The starting design is an antibody Fv that sits on the LytTR-type domain of LytR, a transcriptional regulator from Staphylococcus aureus.

Target: LPVEIDDKIHMLKQQNIIGIGTHNGITTIHTTNHKYETTEPLNRYEKRLNPTYFIRIHRSYIINTKHIKEVQQWFNYTYMVILTNGVKMQVGRSFMKDFKASIGL

Starting design: VH: QVQLVQSGAEVKKPGASVKVSCKAFGYTLDHSTVHWVRQAPGQGLEWVGWIIFDEGETNYAQKFQGRVTMTRDTSISTAYMELSRLRSDDTAVYYCARVHEMDPKDIIWGQGTMVTVSS VL: DIQMTQSPSSVSASVGDRVTIACRASESVGNLLNWYQQRPGKAPQLLIYAATSLQSGVPSRFSGSGSGTDFTLTINSLQPEDFATYYCQQIYGDPNTFGGGTKLEIK

Numbering runs sequentially along each chain; binder residues carry VH or VL, and unprefixed residues are the target's. CDR-H3 reaches H58, W74, F75 and a strand surface around M80, while CDR-H2 meets R59, N76 and R93. CDR-L1 lies against Q73 through F75, and CDR-L3 pairs its backbone with N76 and Y77. All structures and binding outcomes here are computed, not measured.

We begin with VH H31S, at a CDR-H1 histidine that grazes T22, H23, H58 and S60. With serine there, the target is predicted to find the Fv a far looser partner. No reliable pose emerges, so the ring may matter more than its light contacts suggest.

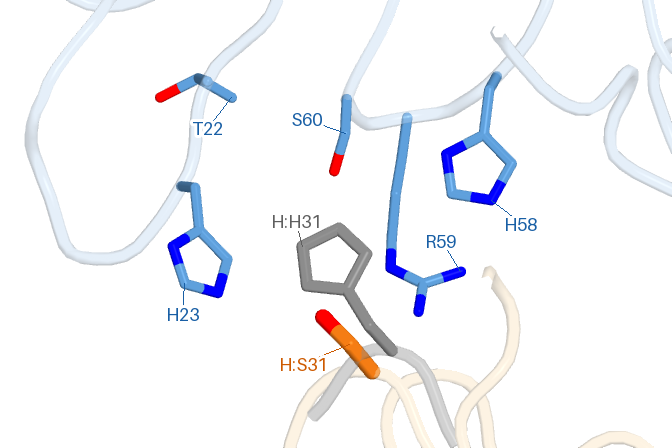
VH H31S near T22, H23, H58, R59 and S60, with the old side chain gray, the new one orange and target residues blue. The close-ups each come from a single predicted structure, whose polar contacts are dashed; the discussion ignores those that don't recur across predictions.

VH M102L + VL G93I changes a CDR-H3 methionine lying against M80, K88, M89 and Q90, and a CDR-L3 glycine skimming N76 and Y77. Set against the start, its modelled binding is far inferior. The complex cannot be placed with confidence, and this pairing cannot tell us which substitution is responsible.

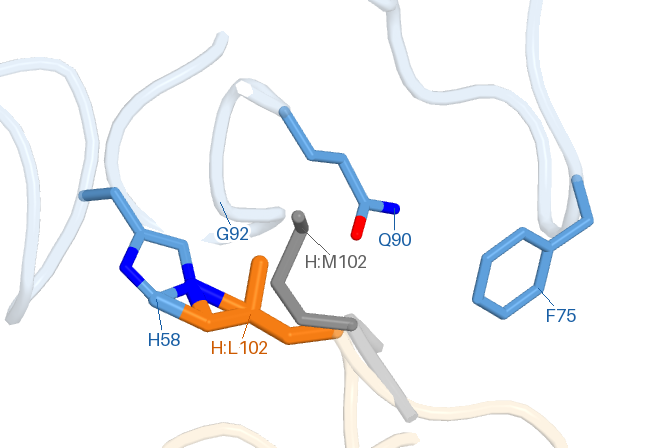
VH M102L with H58, F75, Q90 and G92, the old binder superimposed on the new pose.

VL N96H replaces a CDR-L3 asparagine that hydrogen-bonds to N76. Predicted binding deteriorates sharply. There is no dependable pose to inspect, but the ring may be too bulky here.

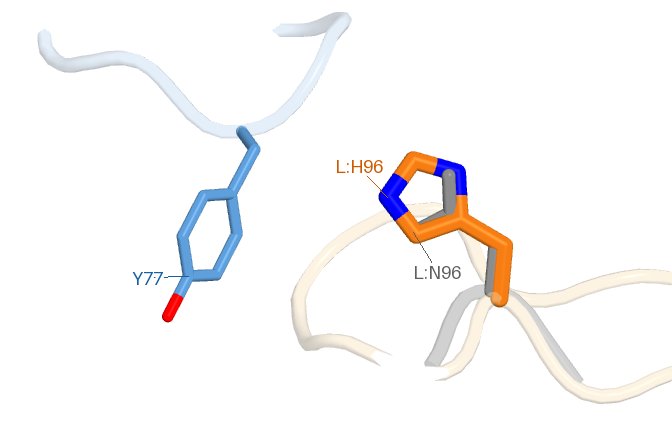
VL N96H with Y77, the old binder superimposed on the new pose.

VH W50Q + VH D54G alters CDR-H2, where the tryptophan rests on N76 and R93 and the aspartate on R59. The target is expected to find this variant a tighter partner, and both substitutions carry forward. The glutamine only brushes N76 and R93, while the glycine backbone hydrogen-bonds to R59. CDR-H1 also engages: VH D30 bonds to the N24 backbone, and VH H31 bonds to the T22 backbone and leans on Y61. Smaller side chains may let VH settle differently, though neither substitution can take the credit alone.

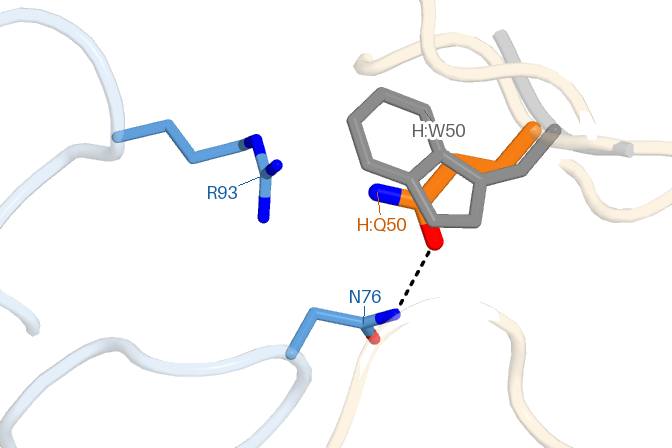
VH W50Q beside N76 and R93.

VH V99S changes a CDR-H3 valine in glancing contact with F75. Compared with the best design so far, its computed binding is about the same, and valine stays. The serine finds no lasting partner. VH T28 and VH D30 pack against N24, and the VL G93 backbone gains a hydrogen bond to N76 as VL D94 loses one. The position seems peripheral.

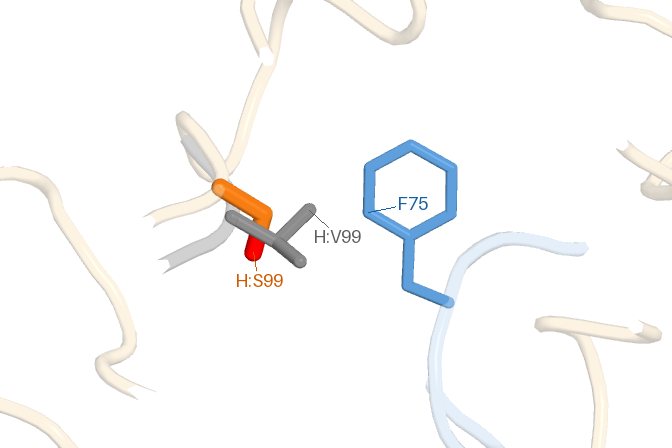
VH V99S beside F75.

VL G30Q adds a side chain to a CDR-L1 glycine with no persistent target contact. Predicted binding weakens. The glutamine hydrogen-bonds to Q73, but across the interface VH D30 loses its bond to the N24 backbone. Perhaps the new polar contact does not repay the cost of shedding water.

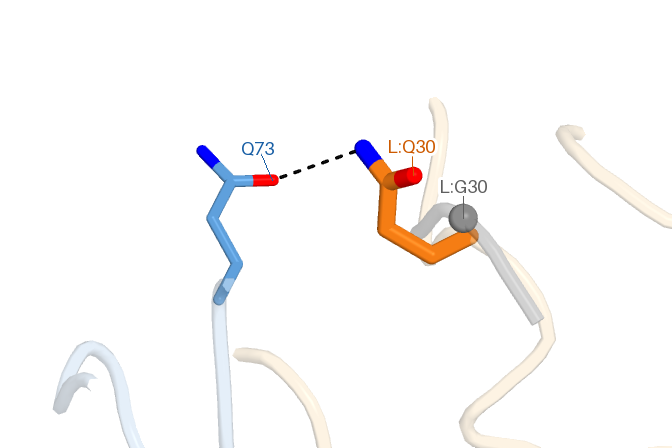
VL G30Q beside Q73.

VL N96L returns to the asparagine, which now only grazes N76. With leucine in its place, the target is predicted to have a much looser partner. No convincing pose forms. Since leucine is only a little larger, I suspect that the amide matters as well as size.

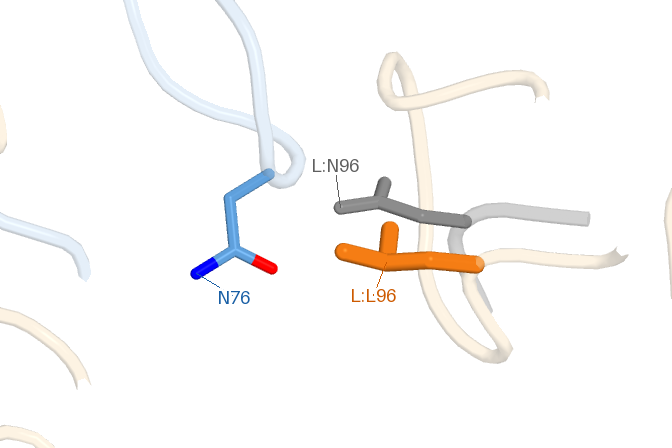
VL N96L beside N76.

VH M102K puts lysine where methionine covers M80, K88, M89 and Q90. Against the best design so far, its modelled binding is far poorer. The pose is unresolved; a positive charge near K88, on a partly nonpolar patch, is a plausible cause.

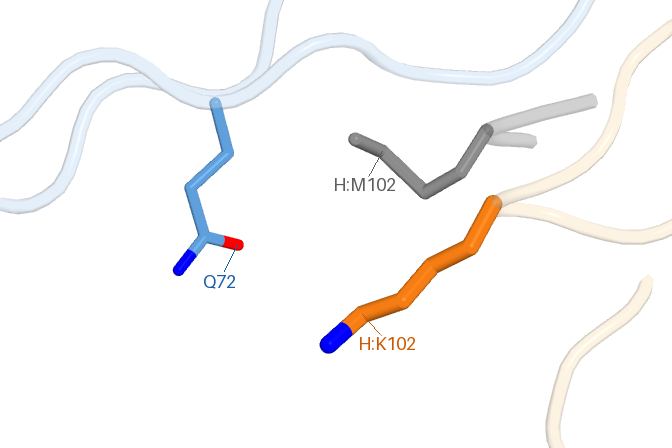
VH M102K with Q72, the old binder superimposed on the new pose.

VH E101Q + VH M102L changes that methionine and the neighbouring glutamate, which hydrogen-bonds to H58 and Y61 and, through its backbone, to W74. Computed binding declines. Leucine keeps the methionine's partners, whereas glutamine retains only the backbone bond. That points toward the lost carboxylate, although this variant alone cannot separate the substitutions.

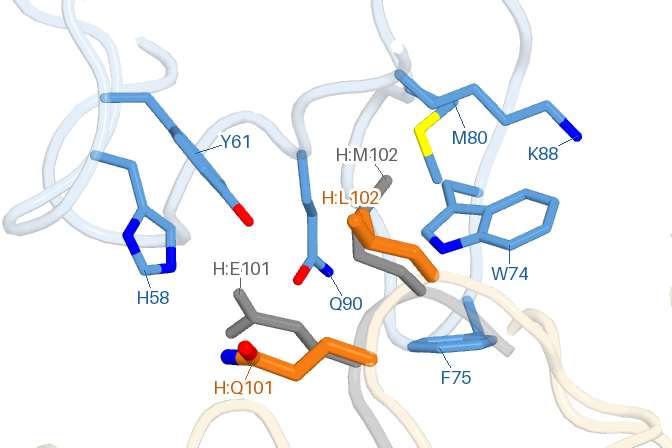
VH E101Q + VH M102L among H58, Y61, W74, F75, M80, K88 and Q90.

VH D30T replaces the CDR-H1 aspartate bonded to the N24 backbone. The target is expected to hold this variant more loosely. Threonine makes only faint contact with N24, and new hydrogen bonds from VH E55 and VH E57 to S94 apparently do not compensate.

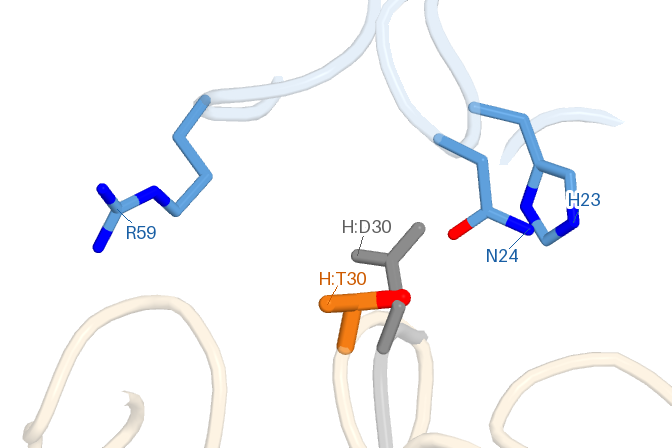
VH D30T near H23, N24 and R59.

VH P104L exchanges the CDR-H3 proline nestled against W74 and F75. Beside the best design so far, its predicted binding is inferior. Leucine touches both aromatics, but VH D30 loses its bond to N24, VH H31 its packing with H23, and VH E55 its packing with R59. Proline's rigidity may help seat the whole VH domain.

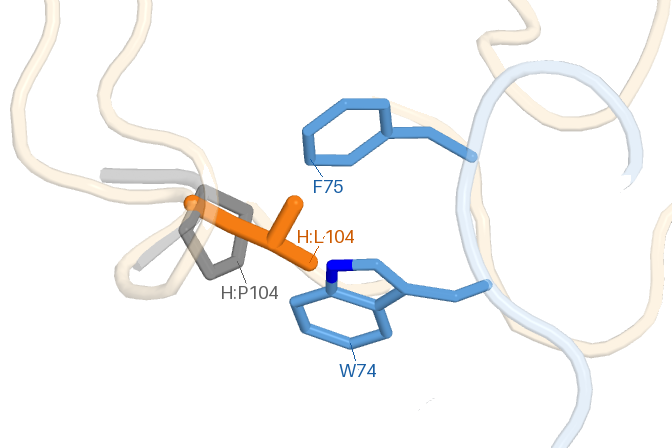
VH P104L beside W74 and F75.

VH Q50L + VL I91W changes the glutamine brushing N76 and R93, and a CDR-L3 isoleucine that contacts F75 and pairs backbones with N76. Modelled binding falls steeply, leaving no trustworthy pose. Tryptophan could crowd the backbone pairing, but the leucine may also contribute.

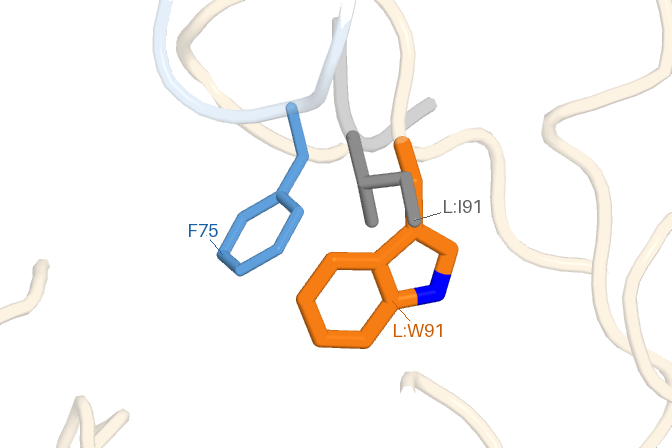
VL I91W beside F75.

VL L32Y enlarges a CDR-L1 leucine resting on W74 and F75. The prediction is that the target finds this a looser partner. Tyrosine keeps that packing and bonds to the Q73 backbone, yet CDR-H1 loses contacts with T22, H23 and N24. The extra bulk may tilt the Fv away from that edge.

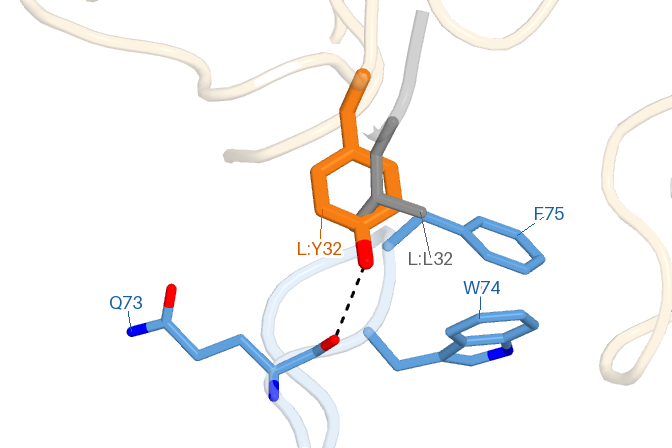
VL L32Y beside Q73, W74 and F75.

VH M102L now comes alone, at the methionine over M80, K88, M89 and Q90. Set against the best design so far, its computed binding is superior, and it is kept. Leucine meets the same residues, and the VL G93 backbone gains a bond to N76. A less flexible hydrophobe may fill the patch at lower entropic cost. In hindsight, this implicates VH E101Q in its earlier pairing, and less securely VL G93I, which was tried on a different background.

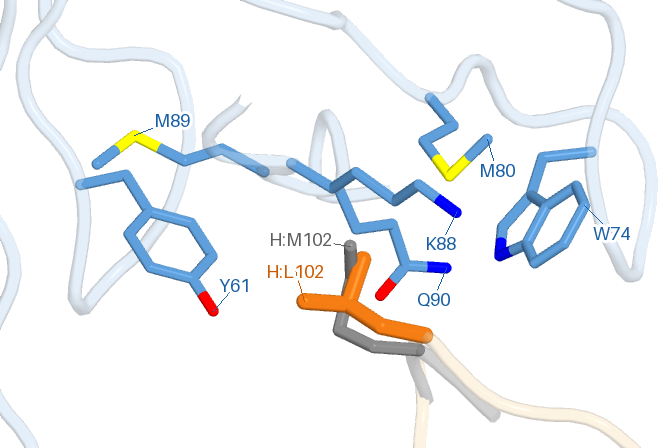
VH M102L among Y61, W74, M80, K88, M89 and Q90.

VH L102Y + VL N96Y replaces that leucine on the M80 patch and the asparagine grazing N76. Predicted binding deteriorates greatly, with no credible pose. Either ring could be too large for its site.

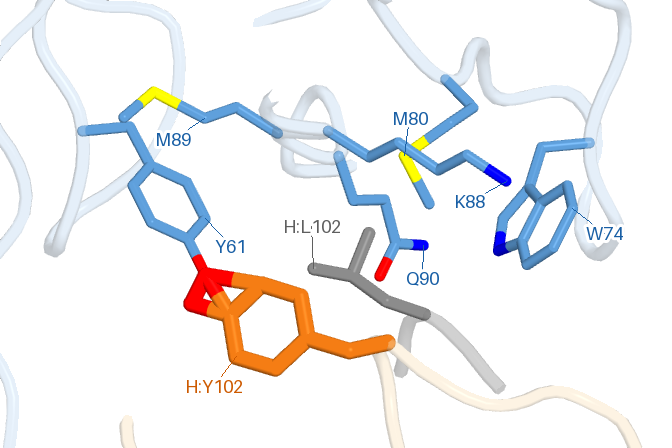
VH L102Y among Y61, W74, M80, K88, M89 and Q90.

VL G30Y revisits the CDR-L1 glycine, still without a steady contact. With tyrosine there, the target is predicted to find the Fv a tighter partner, and the substitution stays. The ring lies against Q73, and VL N96 regains its hydrogen bond to N76 as VL G93 gives one up. Given the glutamine result, broad packing seems to suit this spot better than a flexible polar contact.

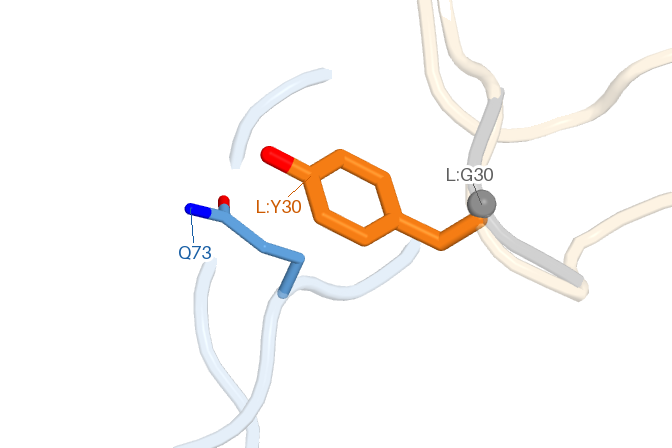
VL G30Y beside Q73.

The best design overall is VH W50Q + VH D54G + VH M102L + VL G30Y. Its predicted binding is far better than the start's, with moderate confidence in the modelled interface.

Final design: VH: QVQLVQSGAEVKKPGASVKVSCKAFGYTLDHSTVHWVRQAPGQGLEWVGQIIFGEGETNYAQKFQGRVTMTRDTSISTAYMELSRLRSDDTAVYYCARVHELDPKDIIWGQGTMVTVSS VL: DIQMTQSPSSVSASVGDRVTIACRASESVYNLLNWYQQRPGKAPQLLIYAATSLQSGVPSRFSGSGSGTDFTLTINSLQPEDFATYYCQQIYGDPNTFGGGTKLEIK

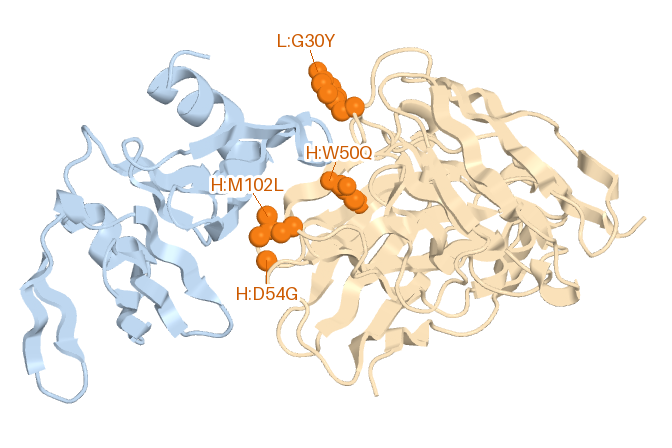
The final complex, with the target pale blue, the binder pale orange and side chains that differ from the start as orange spheres.

The predictions favor a binder built around the target's Q73 to Y77 stretch. That means an aromatic at VL 30 against Q73, compact nonpolar residues at VL 32 and VH 104 against W74 and F75, and backbone pairing from VL I91 and VL Y92. Beside N76, VL 96 does best as asparagine. The M80 patch prefers a medium-sized aliphatic side chain at VH 102, with leucine ahead of methionine.

Around this core, they favor VH E101 for hydrogen bonds to H58 and Y61, and VH D30 and VH H31 along T22 to N24. The acidic VH E57 and VL D94 form salt bridges with R93, though neither is varied here. Glutamine at VH 50 and glycine at VH 54 are supported only as a pair. The things to avoid are positive charge at VH 102, larger or nonpolar replacements at VL 96, and added bulk against W74 and F75, where a local contact can come at the expense of CDR-H1's modelled hold on the other edge.